The target is acyl-homoserine-lactone synthase from Pseudomonadota.

Target sequence: MALQINIAARREFQSRDLWEMHTLRAKVFQGRLGWEVPVLSGMEIDGYDALDPHYMMMREPGAGAKAGILRGCWRLLPTEGPYMLKDSFSQLLHGQPAPCDEHIWELSRFAIETGGSSHFGFSEITMESISAIIRYGHEHGIERYVTVTTTAIERLLRRAGVVTERLGPPLVIGIETAVALYVDIEPTCEVLFDRRLAS

Starting minibinder sequence: SLANRRFQRAINEFAKALKTALNILEFKTADEAKAGVKKTADDLAAFYSQYEIILEVEEEKEKYVIFKITFINKANPTITQTIYVRMNN

Backbone model:
Amino acid sequence: MALQINIAARREFQSRDLWEMHTLRAKVFQGRLGWEVPVLSGMEIDGYDALDPHYMMMREPGAGAKAGILRGCWRLLPTEGPYMLKDSFSQLLHGQPAPCDEHIWELSRFAIETGGSSHFGFSEITMESISAIIRYGHEHGIERYVTVTTTAIERLLRRAGVVTERLGPPLVIGIETAVALYVDIEPTCEVLFDRRLAS
Amino acid sequence: SLANRRFQRAINEFAKALKTALNILEFKTADEAKAGVKKTADDLAAFYSQYEIILEVEEEKEKYVIFKITFINKANPTITQTIYVRMNN
């Protein structure tokens, strides 16, 4: 069985899908990680969600008439508009100008939930999420992603074969050691999808 | 001032998040809409305790309700932001 992946603009998702994603984000970021984020009626939502971002949503396959369980999400924002590194975490730019380019998008709000009844493990969902987001970037002419993340997630991405580059040194923000990264799409495709085998 | 600009930016972002949350919650009646908007506004006020949030029903018609939501910086009450949210039945 394979995870079902939908990547689209917010306006293309049904209210049920959005409710499930924002609930999953609340469970992961507030519940599990203890981040200080707003939770409104059980949903973790911020002002960037109002900008019609793209989301990746990953589901287990459904059973019969039932839709599958949402297991992961990611948010994509164009760097030509407002985005978190530029508008909320600019200290991580260390005085450098924020990227503003049609070929650079920001990733934020990466969340995975496996629950006790999941058919897929955390590592499996994580690798499928990374593969999918890299393939999406390649197929849609994205040259780089930029992201504010933790040094722990940076290490996870590198172990997964993602080619990253820091924009500057990490800083402690809240309870996390945060860093801004570029993710290079074409070099990562070469690592993840061996050109001879993936043709 | 810098503090005033940061407050206005923060309130604008939270007003957007509030509208986004309310649009997901889809209500069937005006009474459900009033209750849902109040719950969402109370959650916002509890999280961002540096702000006072005042909720008023601006207009109530058979097919919709319009809410006026005012955000006030508690540290400087002359700094405010007002939004209007329409909830259709």

All structures and binding outcomes described here are computed predictions, and none has been measured in an experiment.

## Mutant 1: L44A

The L44A mutant is built from the starting sequence, and it is predicted to be much the stronger binder. In the binder's second helix, L44 rests against target L40, whereas alanine only grazes it. Less contact is better here, which suggests that leucine crowds the target loop and a small side chain lets the helix settle against it. This mutant becomes the parent sequence.

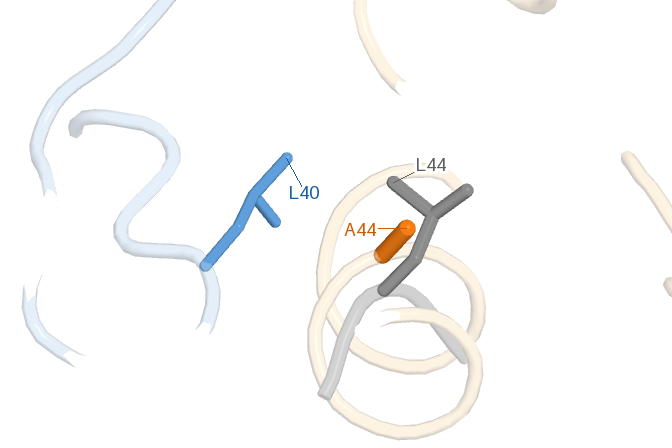
L44A beside target L40, with the old side chain in gray, the new one in orange and the target in blue. Here and below, any dashes link polar atoms that lie close in one sampled model; only those that persist from model to model count as bonds in the text.

## Mutant 2: D43E

Following D43E, predicted binding is sharply reduced. Binder D43 lies against target L40 and hydrogen-bonds to the backbone of target S41. Glutamate keeps the bond but loses the packing, although binder L25 now meets target S41 and binder T40 meets target L40. The shorter aspartate apparently has the reach to bond and pack at once, and it is retained.

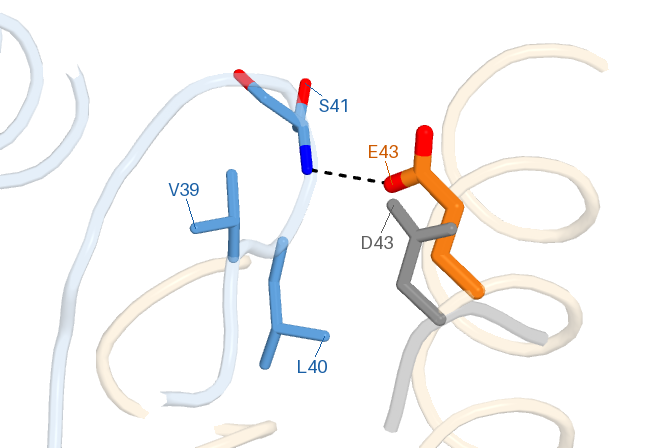
D43E with target V39, L40 and S41.

## Mutant 3: T40L

Here T40L is examined, and modelled binding is diminished by it. Binder T40 hydrogen-bonds to target S41; leucine has no hydroxyl and leans on target L40 instead. Binder A17 gains contact with target I45, but binder A21 and Y48 part from target L40 and P38, respectively. The added hydrophobic surface does not seem to repay these losses, so threonine stays.

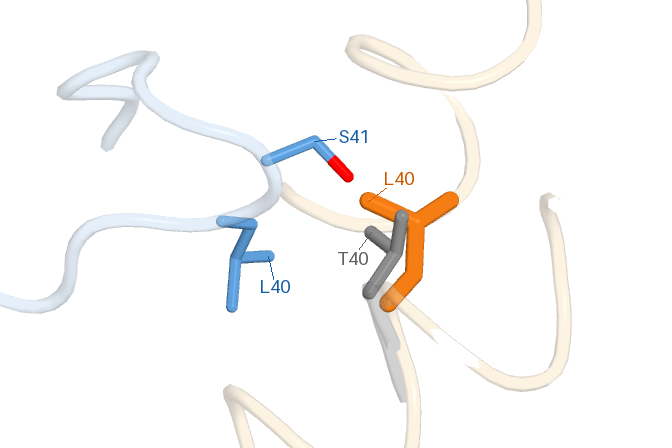
The binder's T40L replacement with target L40 and S41.

## Mutant 4: K39L

K39L is computed to be strongly unfavorable. Binder K39, in the second helix, only brushes target S41, yet the leucine mutant cannot be placed on the target with confidence. So faint a contact does not explain so large an effect. The parent sequence is unchanged.

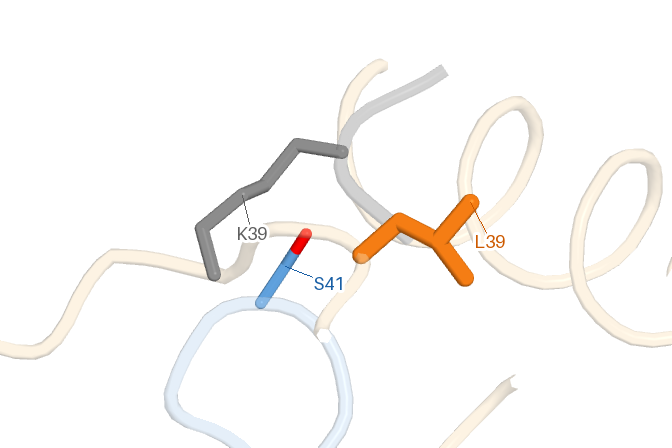
K39L near target S41, with the mutant laid onto the pose of the parent sequence.

## Mutant 5: I24F

If we introduce I24F, the prediction is much looser binding. From the binder's first helix, I24 nestles among target L18, W19, H22 and M43. With phenylalanine, no reliable binding arrangement emerges. A rigid aromatic ring is probably too bulky for this largely hydrophobic patch, and the replacement is dropped.

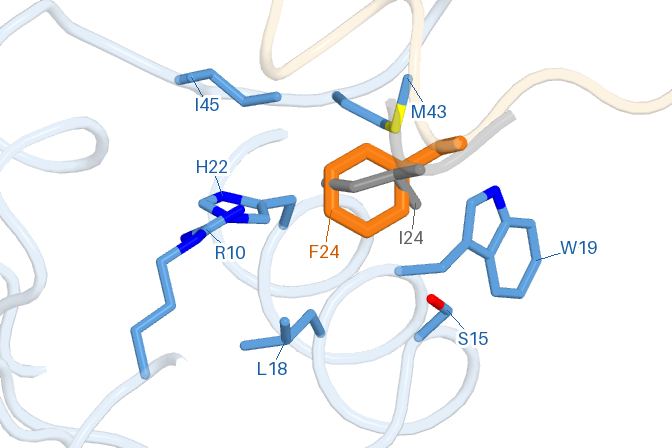
I24F among target L18, W19, H22 and M43.

## Mutant 6: L25H and F47Y

The mutant carrying L25H and F47Y is predicted to be a far weaker binder than the parent sequence. Before the change, binder L25 touches target M43, and binder F47 covers target E36, V37 and P38; afterward, the binder's placement is uncertain. Both replacements add polar groups to nonpolar side chains used for packing, which may be costly, but their effects cannot be separated. Neither is kept.

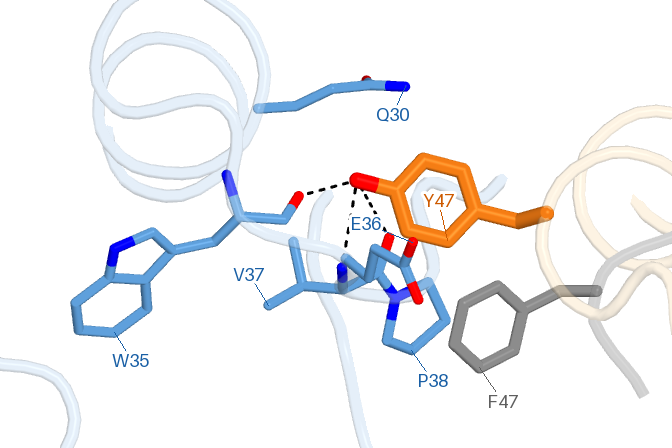
F47Y with target W35, E36, V37 and P38.

## Mutant 7: G36S

Following G36S, computed binding is greatly reduced. Glycine and serine alike make only glancing contact with target S41 from the second helix, and binder A17 gains contact with target I45. These contacts leave the loss unexplained. The parent sequence keeps its glycine.

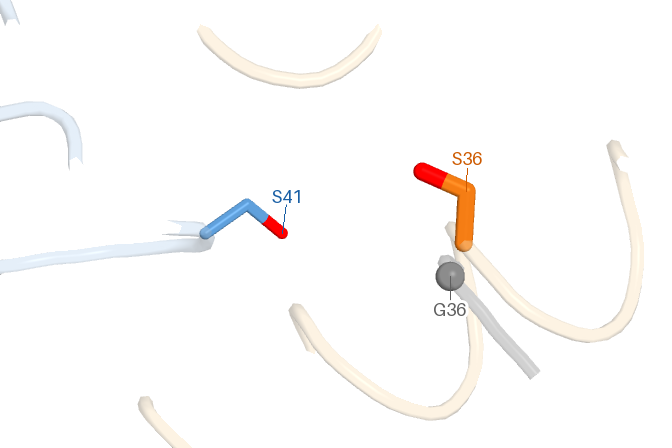
G36S beside target S41.

## Mutant 8: I24V

Here the replacement is I24V, and predicted binding is essentially unaffected. Valine still reaches target L18, W19 and M43 but gives up target H22, while binder T20 picks up target A50. A slightly smaller branched hydrocarbon thus appears sufficient for this patch. With no clear gain, the parent sequence retains isoleucine.

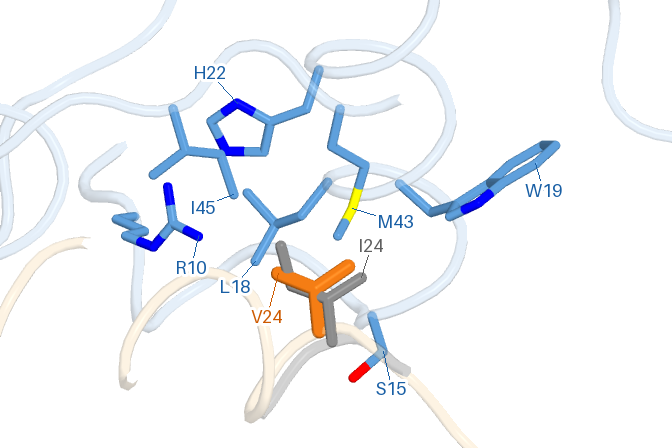
I24V among target L18, W19, H22 and M43.

## Mutant 9: T40S

T40S is strongly unfavorable in the prediction. Serine preserves the hydrogen bond to target S41, so the contacts alone do not account for the decline. Threonine's methyl group may fill space or help orient the hydroxyl. Taken with T40L, this suggests that the position needs both the hydroxyl and the compact branched shape, and T40 remains.

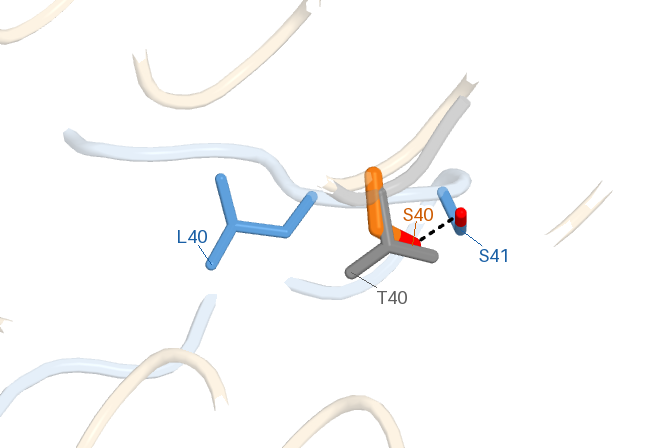
The binder's T40S replacement with target L40 and S41.

## Mutant 10: E13M and K16G

If we introduce E13M and K16G together, tighter binding is predicted. Binder E13 has no lasting contact with the target, whereas M13 reaches from the first helix to target G47 and Y48. Position 16 only skims target A50, as either lysine or glycine. Binder T20 also gains packing against target D49, and binder T40 against target L40 and S41.

Flexible, nonpolar methionine is a plausible partner for an aromatic ring and the exposed backbone of a glycine, but neither replacement is tested alone, so the credit belongs to the pair. Both enter the parent sequence.

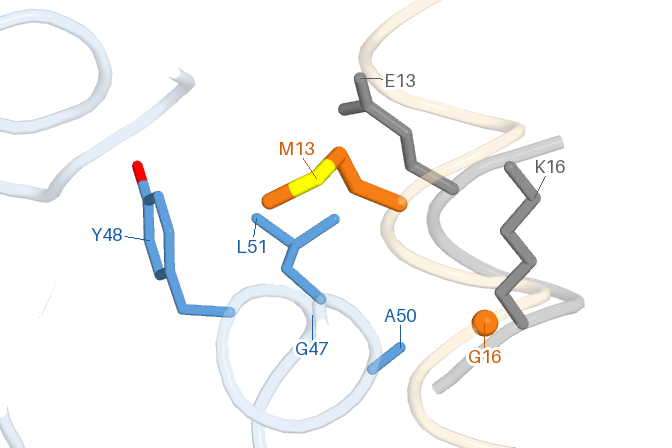
E13M and K16G with target G47, Y48, A50 and L51.

## Mutant 11: A21Y

The A21Y mutant, built from the new parent sequence, is the weaker binder in the model. A21, in the first helix, sits against target L40. Tyrosine extends that packing to target M43 and I45 and hydrogen-bonds to the backbone of target P38, M43 and I45. However, binder T20 loses target D49, and binder T40 loses both its packing against target L40 and its bond to target S41. The large ring seems to make its contacts at the expense of more useful ones, and alanine is kept.

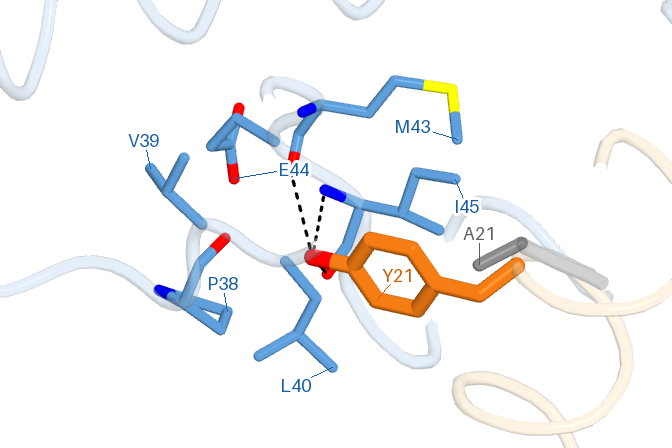
A21Y with target P38, L40, M43 and I45.

## Mutant 12: F7A

Following F7A, predicted binding is about the same. Neither phenylalanine nor alanine at this first-helix position engages the target consistently, which fits the neutral outcome. The replacement is not carried forward.

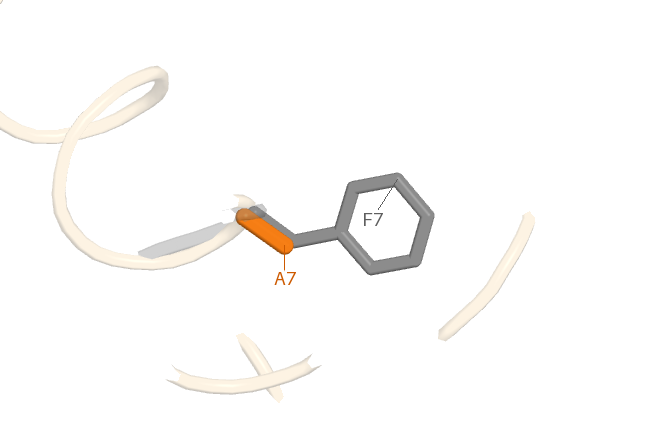
F7A, with no target residue near enough to be drawn.

## Mutant 13: A44V and F47E

Here A44V and F47E are examined together, and modelled binding is severely diminished. In the parent sequence, A44 hardly meets target L40, and F47 lies across target E36, V37 and P38. The mutant has no dependable position on the target. Valine may restore the crowding inferred for leucine at position 44, while glutamate removes an aromatic surface and brings negative charge near target E36. Either or both could be responsible, and both are discarded.

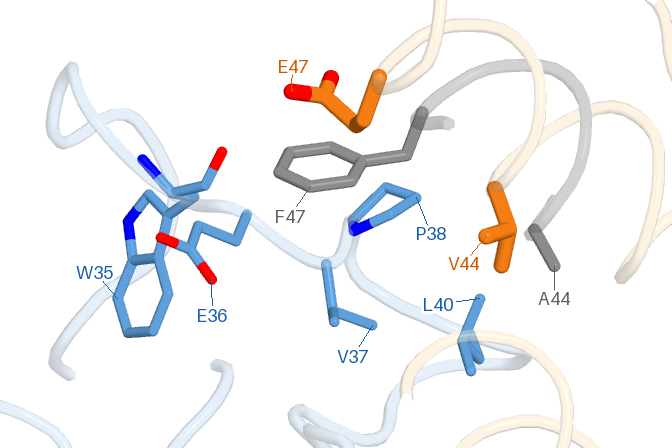
A44V and F47E with target E36, V37, P38 and L40.

## Mutant 14: I24S

I24S is predicted to be unfavorable. In the current parent sequence, I24 contacts target L18, W19 and M43. Serine holds on to M43 and forms a hydrogen bond to target R10, but loses L18 and W19. The polar bond appears to be a poor exchange for the hydrophobic packing that isoleucine and valine both supply, so I24 stays.

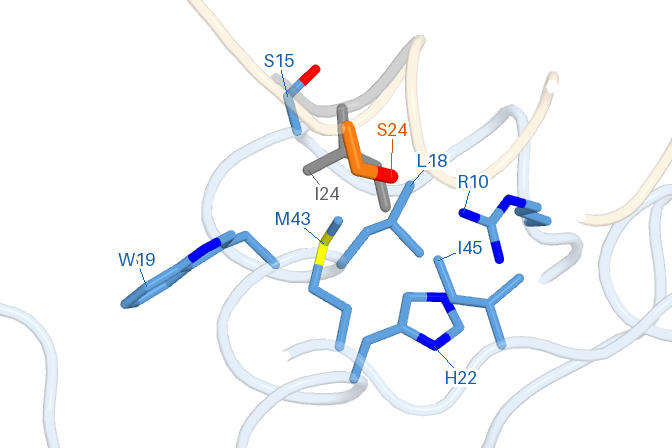
I24S with target R10, L18, W19 and M43.

## Mutant 15: F14A

If we introduce F14A, we see tighter computed binding. Neither side chain at position 14 maintains contact with the target, although nearby binder A17 now packs against target I45. The benefit is presumably indirect, perhaps a change in how the first helix sits. The A17 contact is not a sufficient explanation, since it also appears with T40L and G36S. F14A joins the parent sequence.

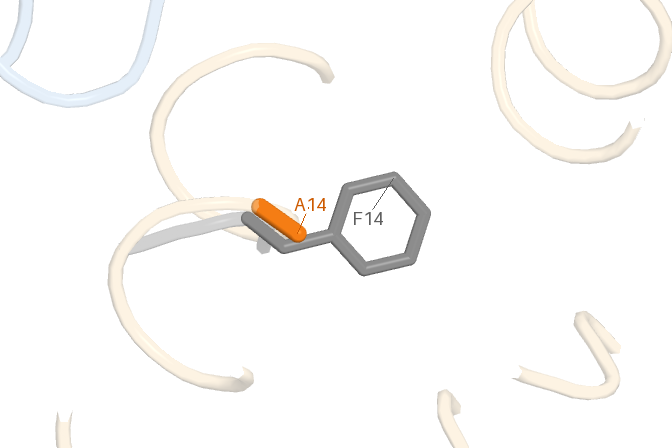
F14A, with no target residue near enough to be drawn.

## Mutant 16: A21M and F47V

The mutant combining A21M and F47V is predicted to bind far more weakly than the parent sequence. Methionine keeps alanine's contact with target L40 and adds target S41, M43 and I45. Valine retains target P38 and gains target L40, but lacks phenylalanine's contacts with target E36 and V37. Binder A44 also gains packing against target L40, while binder L25 leaves target M43 and binder T40 loses target L40 and its bond to target S41.

The disturbance at T40 recalls A21Y and suggests crowding from position 21, though the missing ring at position 47 may matter as much. Neither replacement is adopted.

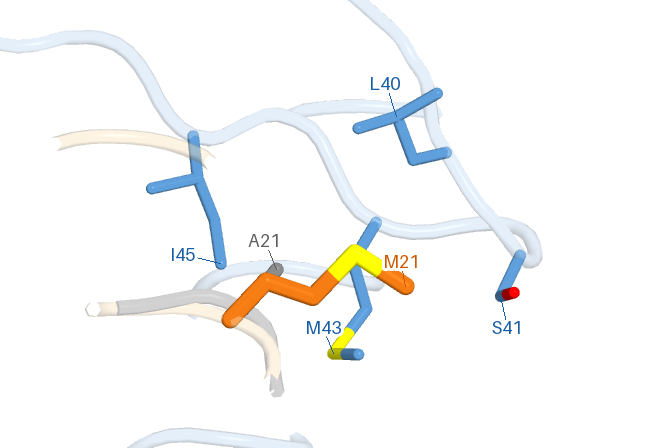
A21M with target L40, S41, M43 and I45.

## What the target asks of a binder

The best design of the series carries E13M, F14A, K16G and L44A. Its interface is modelled with confidence, and it is predicted to bind far better than the starting sequence.

Final sequence: SLANRRFQRAINMAAGALKTALNILEFKTADEAKAGVKKTADDAAAFYSQYEIILEVEEEKEKYVIFKITFINKANPTITQTIYVRMNN

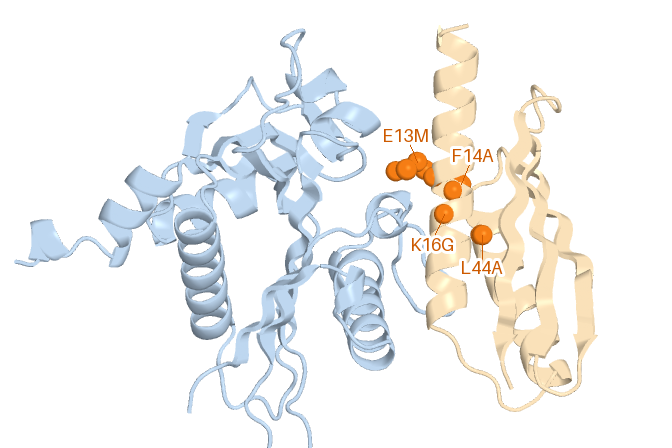
The final complex, with the target in pale blue, the binder in pale orange and the side chains that differ from the start as orange spheres.

The predictions favor a binder whose two interface helices fit closely around the target loop from E36 to D46. On the second helix, they favor threonine at position 40 and aspartate at 43, each packing against target L40 and hydrogen-bonding to target S41. Even the conservative changes to serine and glutamate are costly. Alanine is preferred to leucine at 44, and G36 and K39 are best preserved despite their slight contacts. Binder F47 covers target E36 to P38, with binder Y48 also on P38 and binder L25 on target M43. Every mutant altering F47 or L25 fares poorly, though each carries a second replacement.

On the first helix, the predictions favor isoleucine or valine at 24 against target L18, W19 and M43, and a small residue at 21 against target L40. Binder A17 and T20 cover target I45. Methionine at 13, paired with glycine at 16, extends the interface to target G47 and Y48, and alanine is preferred to phenylalanine at 14.

The changes to avoid are added bulk at binder positions 21 and 44, an aromatic or small polar side chain at 24, and anything that disturbs T40 or D43. Against this target, extra contacts from a larger side chain can lower predicted affinity when its neighbors lose theirs.